Client: My target is a major vault protein shoulder domain-containing protein from Amphimedon queenslandica: MLGPDFISDHITVETSDHARLKIAVSMNNEFRIERGNPESEAMLFSVPDFIGFACREVASKVRGKVASIPFEQFHKHSADIITAAVFGKNADGEVNKEVIFTANNLVITNIDIQSIEPIDHHMRDSLSKSVQMAIEISTK

My starting design is an antibody Fv: VH: QVQLQQSAAELARPGASVKMSCKASGYSFTFDDMHWIKQRPGQGLEWIGYIDPSKGKTEYNQKFRDKTTLTADKSSSTAYMQLSSLTSEDSAVYYCARMDIVELILDYWGQGTLVTVSA VL: QAVVTQESALTTSPGETVTLTCRSSTGAVTKANGANWVQEKPDHLFTGLIGGISNRNPGVPARFSGSLIGDKAALTITGAQTEDEAIYFCALLFNSIFVFGGGTKLTVL

This is the structural model for those sequences.
């Protein structure tokens, strides 16, 4: 296995009921290349910013899914919703264990939510401390 | 393929309790919520509540809060609903339905369990 | 508690387009209400068609679609077929609680 094994990013999302949130995530990743194959090994350098590319693709998937979900539902199932949005589900309805970016064979094998914070001042003021702590606990 | 297999019909006397089951297969039981719905003849559908099998968290329609207990057994992929202090108003067909928490769909329904309460 | 209202009955013909509606007593139906449409066929056979307003369950025919029309959720059947004769229930999500409508009996003649 080659390449970075850990990526961190922040994703700004808005729920279907317009709660704006900042999500800190980290991801385990690996490159899958065929050893001794120069063309396969050269793929590591075919995309100048592999980390940035992967982060943008993940953010797009997360934003798209969260936009269809009300805040209370997202709060209740945030880790599972983000994981399913990023990895997708197979034909049996199970969340896939990995996602592969075919341009460079970068594979994401896990995503962890580090924190979820409201962005808007009024949203933060209306959230009780216990609700914010529940969000933080669900991401541990 | 997702399947929800519910337990057999129940015949009970007033004041008794019954516990019915909903065995899930074809998906990860703890990933999605399990909802329960009541249908009396001629009265449409009433939402009873749900359980999140991963955390054991439940939510109840207030009408059913003192009537029902929802539980789940992760090892057998089975959700349970217990009805207590039965009356004739509890005679109905009871359904389990999976909620896909990502798409927000009550997508797969069990075949129903008939409960008949008679003296 | 919110009340969810549907037409009690609608009649259509094979090949026609029919729209069923779902109204909330609390105001306009929005994406946050995650409208679900469930089909009941004889012998208590329930199939989830749509949730989240417009997300179709895999395996449900493409003639079924969900949308918001004005202040209501809508189920549209484009090119109705005789096997679509059924009772259709709408369910709206209010926070974590579903409320079902009374159901619409669709007749296809």
């Amino acid at each position: 296995m080659l390449g970075p094994d850990f990526i961190s990013d922040h994703i700004t999302v808005e729920t279907s009921d317009h709660a704006r949130l900042k999500i800190a995530v980290s991801m385990n990743n690996e490159f899958r290349i065929e050893r001794g194959n120069p063309e396969s090994e050269a793929m590591l350098f075919s995309v100048p910013d592999f980390i940035g590319f992967a982060c943008r693709e993940v953010a797009s998937k997360v934003r798209g899914k969260v936009a269809s979900i009300p805040f209370e539902q997202f709060h209740k199932h945030s880790a599972d919703i983000i994981t399913a949005a990023v990895f997708g589900k197979n034909a049996d309805g199970e969340v896939n264990k990995e996602v592969i970016f075919t341009a460079n064979n970068l594979v994401i094998t896990n995503i962890d939510i580090q924190s979820i914070e409201p962005i808007d001042h009024h949203m933060r003021d209306s959230l009780s401390k216990s609700v914010q702590m529940a969000i933080e606990i669900s991401t541990k | 393929q997702v399947q929800l297999q519910q337990s057999a019909a129940e015949l009970a006397r007033p004041g008794a309790s019954v516990k019915m089951s909903c065995k899930a297969s074809g998906y990860s039981f703890t990933f999605d919520d399990m909802h329960w719905i009541k249908q009396r003849p001629g009265q449409g559908l009433e939402w009873i509540g749900y359980i999140d099998p991963s955390k054991g968290k439940t939510e109840y329609n207030q009408k059913f809060r003192d009537k029902t207990t929802l539980t789940a057994d992760k090892s057998s992929s089975t959700a349970y609903m217990q009805l207590s202090s039965l009356t004739s108003e509890d005679s109905a067909v009871y359904y389990c339905a999976r909620m896909d928490i990502v798409e927000l769909i009550l997508d797969y329904w069990g075949q129903g369990t008939l409960v008949t309460v008679s003296a | 508690q919110a009340v969810v209202t549907q037409e009690s009955a609608l009649t259509t013909s094979p090949g026609e387009t029919v729209t069923l509606t779902c109204r909330s007593s609390t105001g306009a139906v929005t994406k946050a209400n995650g409208a679900n449409w469930v089909q009941e066929k004889p012998d208590h056979l329930f199939t989830g068609l749509i949730g989240g307003i417009s997300n179709r369950n895999p395996g449900v025919p493409a003639r079924f679609s969900g949308s918001l029309i004005g202040d209501k959720a809508a189920l549209t059947i484009t090119g109705a077929q005789t096997e679509d004769e059924a009772i259709y229930f709408c369910a709206l999500l209010f926070n974590s609680i579903f409320v079902f409508g009374g159901g619409t009996k669709l007749t296809v003649l």

How does it sit on the target?

Consultant: The predictions give it no reliable placement. Every structure and binding effect here is computed; none of these binders has been made or tested. Numbering is sequential along each chain, with HC marking the binder's heavy chain and LC its light chain.

Client: HC E103, in CDR-H3, has no dependable contacts. Does HC E103R leave binding increased, decreased or unchanged?

Consultant: Decreased, by prediction. The mutant also lacks a reliable placement, so contacts cannot explain why reversing the charge hurts. The start remains the working design.

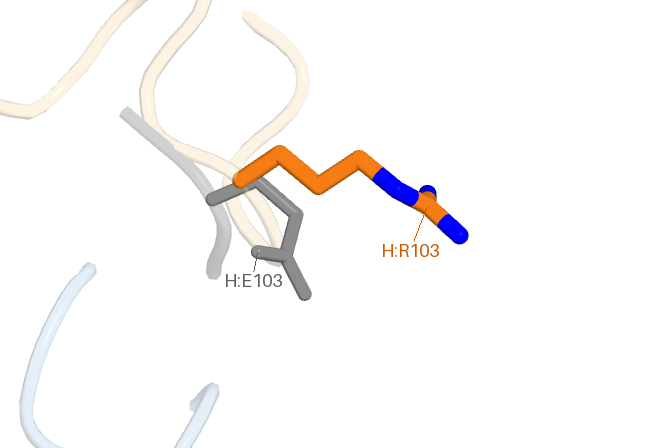
HC E103R, with the old binder overlaid on the new pose, the old side chain gray and the new orange; target residues would be blue, but none is near enough. The close-ups each come from a single predicted structure, whose polar contacts are dashed; a bond that most other predictions lack is treated as absent in the text.

Client: HC D33, in CDR-H1, has no established partner either. Does HC D33E weaken or strengthen binding?

Consultant: It strengthens predicted binding greatly, and a credible pose emerges. HC E33 forms a salt bridge with target K76, and both hydrogen-bonds to and rests against target H77. Glutamate's extra methylene probably lets the same charge reach these helix residues. This becomes the working design.

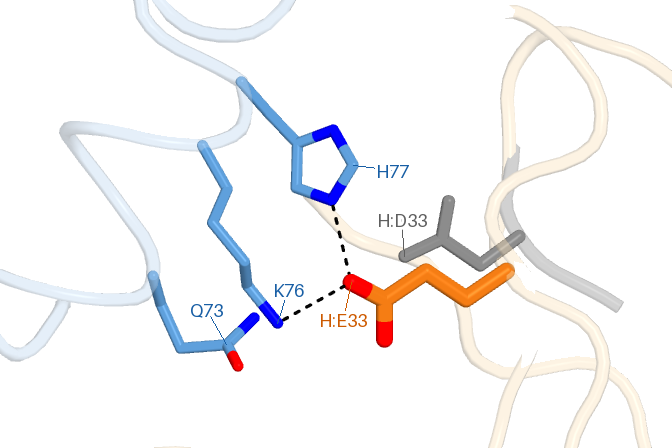
HC D33E with target Q73, K76 and H77.

Client: HC F31, in the same loop, lies against target D80 and V95. Rate HC F31W as positive, negative or null for affinity.

Consultant: Strongly negative, most likely. Tryptophan keeps both contacts, and HC V102 gains one with target I81, so the contacts don't explain the predicted drop. The larger ring may fit less comfortably. Phenylalanine stays.

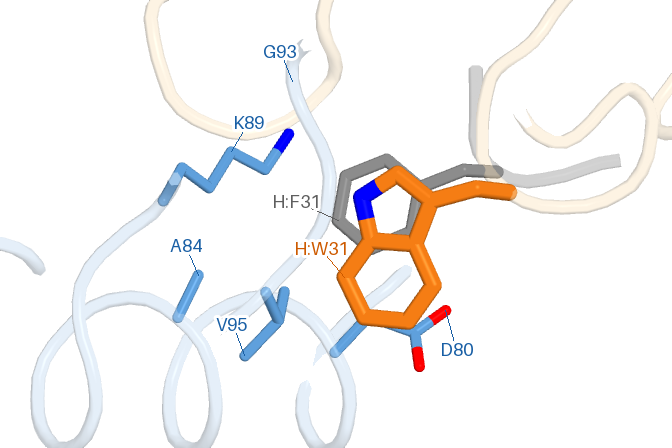
HC F31W with target D80, A84, K89 and V95.

Client: LC L93, in CDR-L3, leans on target Q73. Does LC L93F make a better or a worse binder?

Consultant: A much worse one, as modelled, with no trustworthy pose. A rigid aromatic ring may need more room than this spot offers. Leucine stays.

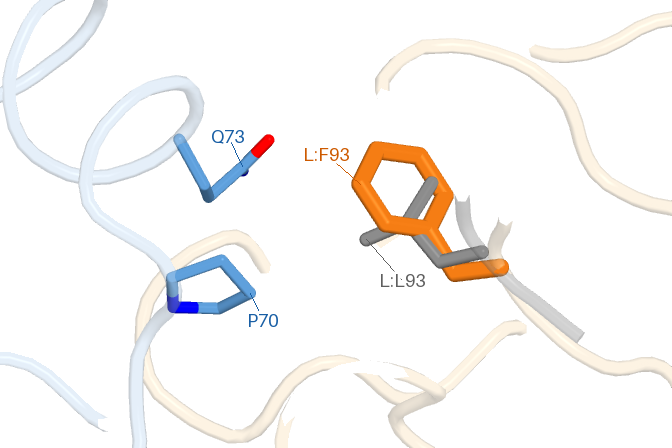
LC L93F with target P70 and Q73.

Client: Nearby, LC S96 hydrogen-bonds to target E72 and K76. Does LC S96E strengthen or weaken the complex?

Consultant: It is predicted to do neither. The glutamate makes a salt bridge with K76 but sits near the negative E72, so attraction and repulsion may cancel. HC L104 also gains contact with target Q73, and LC N95 with E72. The working design keeps serine.

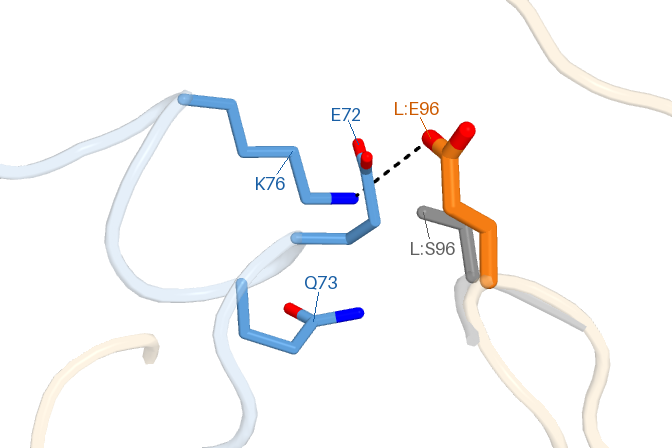
LC S96E with target E72, Q73 and K76.

Client: HC Y50, in CDR-H2, hydrogen-bonds to target K76 and presses against it. Is HC Y50D enhancing, neutral or detrimental for affinity?

Consultant: Roughly neutral, in the predictions. The short aspartate only grazes K76, but HC E59 now forms a salt bridge with that lysine, perhaps compensating. Meanwhile HC L104 gains contact with target Q73 and LC L93 loses it. Tyrosine is retained.

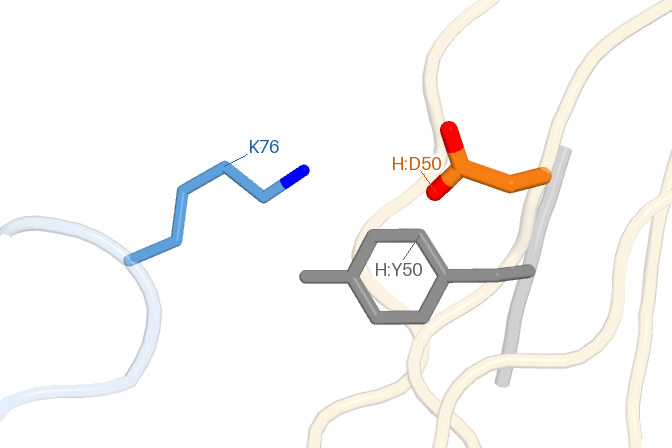
HC Y50D with target K76.

Client: HC M99, in CDR-H3, just brushes target Q73. Classify binding after HC M99T as increased, decreased or unchanged.

Consultant: Sharply decreased, computationally, and the pose becomes uncertain. So faint a contact hardly accounts for that. Methionine may support the loop's shape in a way that short, branched threonine cannot. It stays.

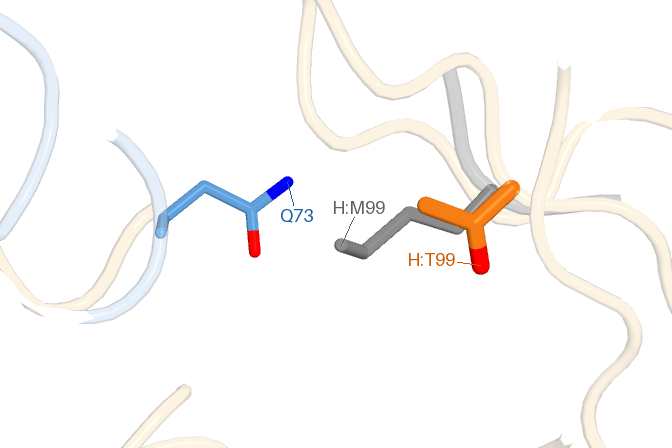
HC M99T with target Q73.

Client: In the working design, HC E103 forms a salt bridge with target K65. Does HC E103G weaken or strengthen binding?

Consultant: It weakens predicted binding severely, leaving no dependable pose. Glycine removes the charge and may loosen the loop. Arginine also fared worse in the starting design, which fits a preference for an acid here. Glutamate stays.

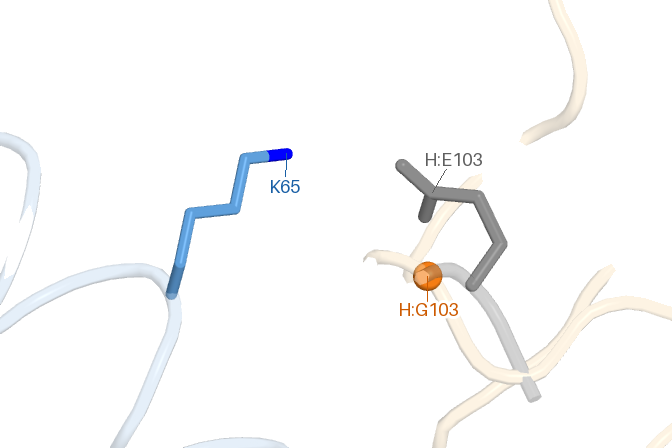
HC E103G with target K65.

Client: LC A32, in CDR-L1, sits against target loop residues S16 and D17. Is LC A32S positive, negative or null for affinity?

Consultant: Null, most likely. Serine is modelled with the same contacts and no added hydrogen bond, so either small side chain seems to fit. Alanine remains.

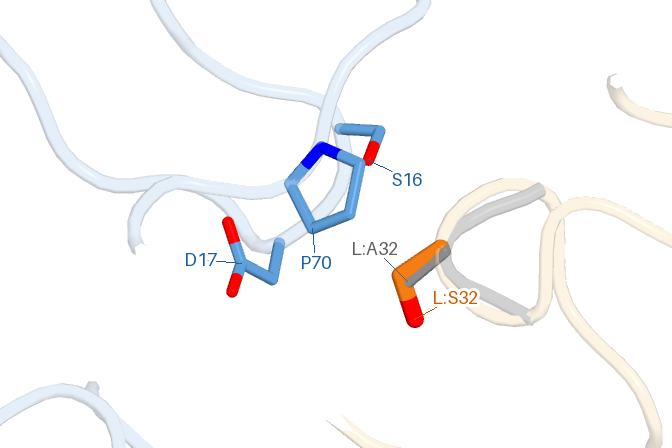
LC A32S with target S16, D17 and P70.

Client: Back at LC S96, with its hydrogen bonds to target E72 and K76, does LC S96T give a better or a worse binder?

Consultant: Neither; predicted binding stays comparable. Threonine touches both residues without those hydrogen bonds, suggesting that simple packing can stand in for them. It isn't adopted.

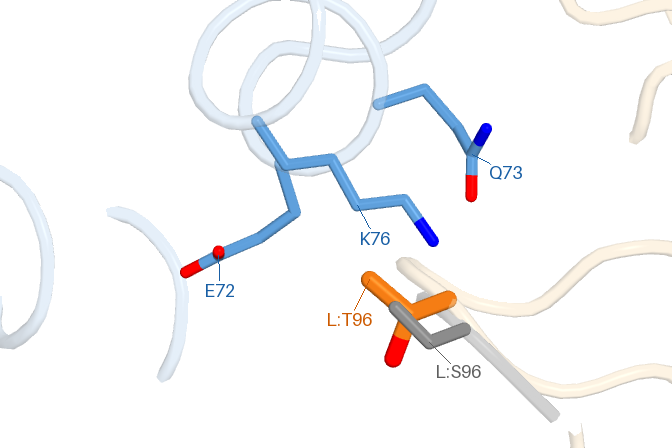
LC S96T with target E72, Q73 and K76.

Client: HC L104, in CDR-H3, nestles against target I69. Does HC L104K strengthen or weaken the complex?

Consultant: It is expected to weaken it greatly, and the binder no longer settles convincingly. Leucine against isoleucine is a hydrophobic pairing, and putting a charge there is probably costly. Leucine stays.

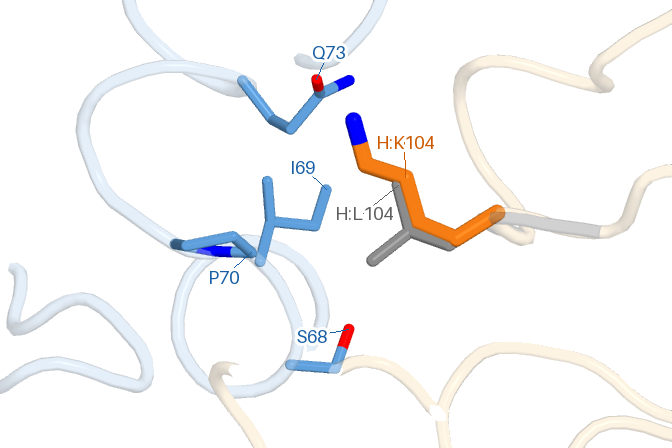
HC L104K, overlaid on the earlier design's pose, with target S68, I69, P70 and Q73.

Client: LC S96L would swap the serine bonded to target E72 and K76 for a hydrocarbon side chain. Enhancing, neutral or detrimental?

Consultant: Neutral for computed affinity. Leucine lies against both residues. With glutamate and threonine also tolerated, this position appears permissive and its hydrogen bonds replaceable. Serine carries forward.

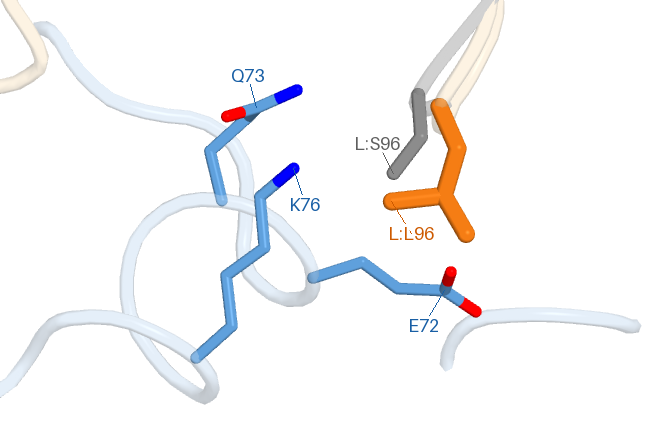
LC S96L with target E72, Q73 and K76.

Client: Its neighbor LC N95 only skims target E72 and Q73. With LC N95G, is binding increased, decreased or unchanged?

Consultant: Increased, the predictions say. Glycine stays in faint contact with E72, and HC L104 gains packing against Q73. That gain also appears in mutants that don't improve, so it is an incomplete explanation. Glycine may let CDR-L3 bend more easily. This becomes the working design.

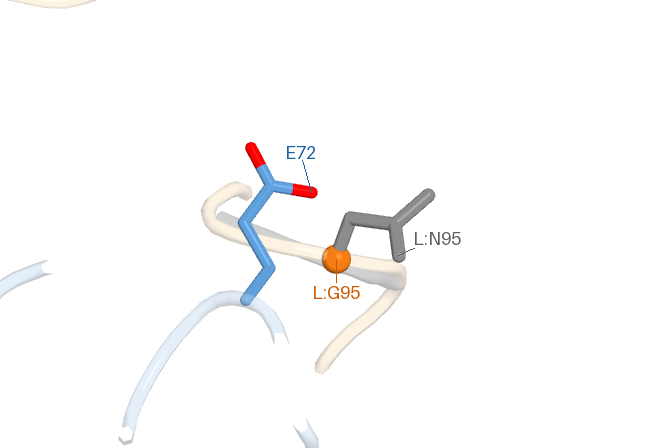
LC N95G with target E72, the old binder overlaid on the new pose.

Client: LC L93 now makes only glancing contact with target P70. Does LC L93Y weaken or strengthen binding?

Consultant: It weakens modelled binding substantially. Tyrosine meets target Q73, HC F31 gains contact with target K89, and LC K31 with target S16. HC E59 also moves away from the like charge of target E72. However, HC Y50 stops packing against target K76, and LC S96 loses its hydrogen bond to E72. As phenylalanine also fares badly, aromatic bulk here probably disturbs the fit. Leucine stays.

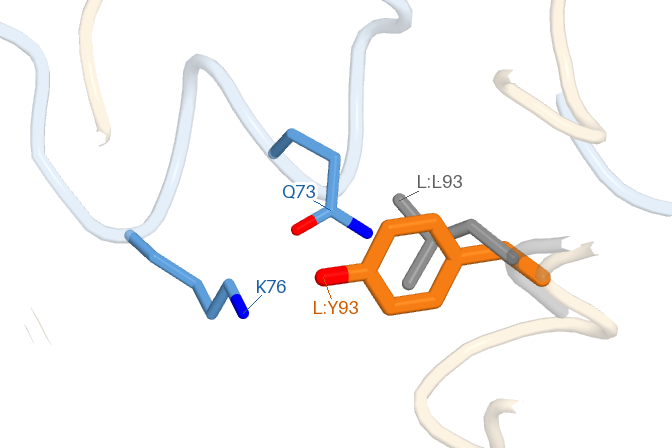
LC L93Y with target Q73 and K76, the old binder overlaid on the new pose.

Client: Which design is best overall?

Consultant: The one carrying HC D33E and LC N95G: VH: QVQLQQSAAELARPGASVKMSCKASGYSFTFDEMHWIKQRPGQGLEWIGYIDPSKGKTEYNQKFRDKTTLTADKSSSTAYMQLSSLTSEDSAVYYCARMDIVELILDYWGQGTLVTVSA VL: QAVVTQESALTTSPGETVTLTCRSSTGAVTKANGANWVQEKPDHLFTGLIGGISNRNPGVPARFSGSLIGDKAALTITGAQTEDEAIYFCALLFGSIFVFGGGTKLTVL

It is predicted to bind far better than the start, with moderate confidence in its interface.

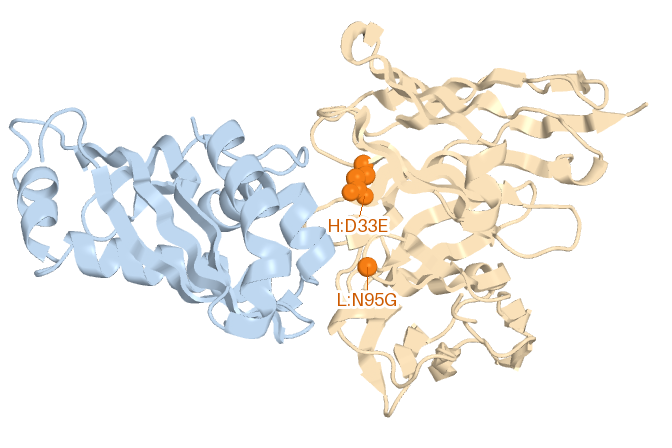
The final complex, with the target pale blue, the binder pale orange and the changed side chains as orange spheres.

Client: What does this target want from a binder?

Consultant: The predictions favor acids that reach its lysines: HC E33 to target K76 and neighboring H77, and HC E103 to target K65. HC D100 pairs with target K89 too, though no mutant probes it. They also favor hydrophobic packing, with HC L104 against target I69 and Q73, and HC F31 against target D80 and V95. HC I101 and HC V102, never varied, add contacts with the target's helices.

Methionine is preferred at HC 99, leucine at LC 93 and glycine at LC 95, despite little direct contact. LC 96 tolerates varied side chains, LC 32 accepts alanine or serine, and HC 50 accepts tyrosine or aspartate. The predictions argue against aromatics at LC 93, tryptophan at HC 31, the shorter aspartate at HC 33, threonine at HC 99, losing the acid at HC 103, and lysine at HC 104.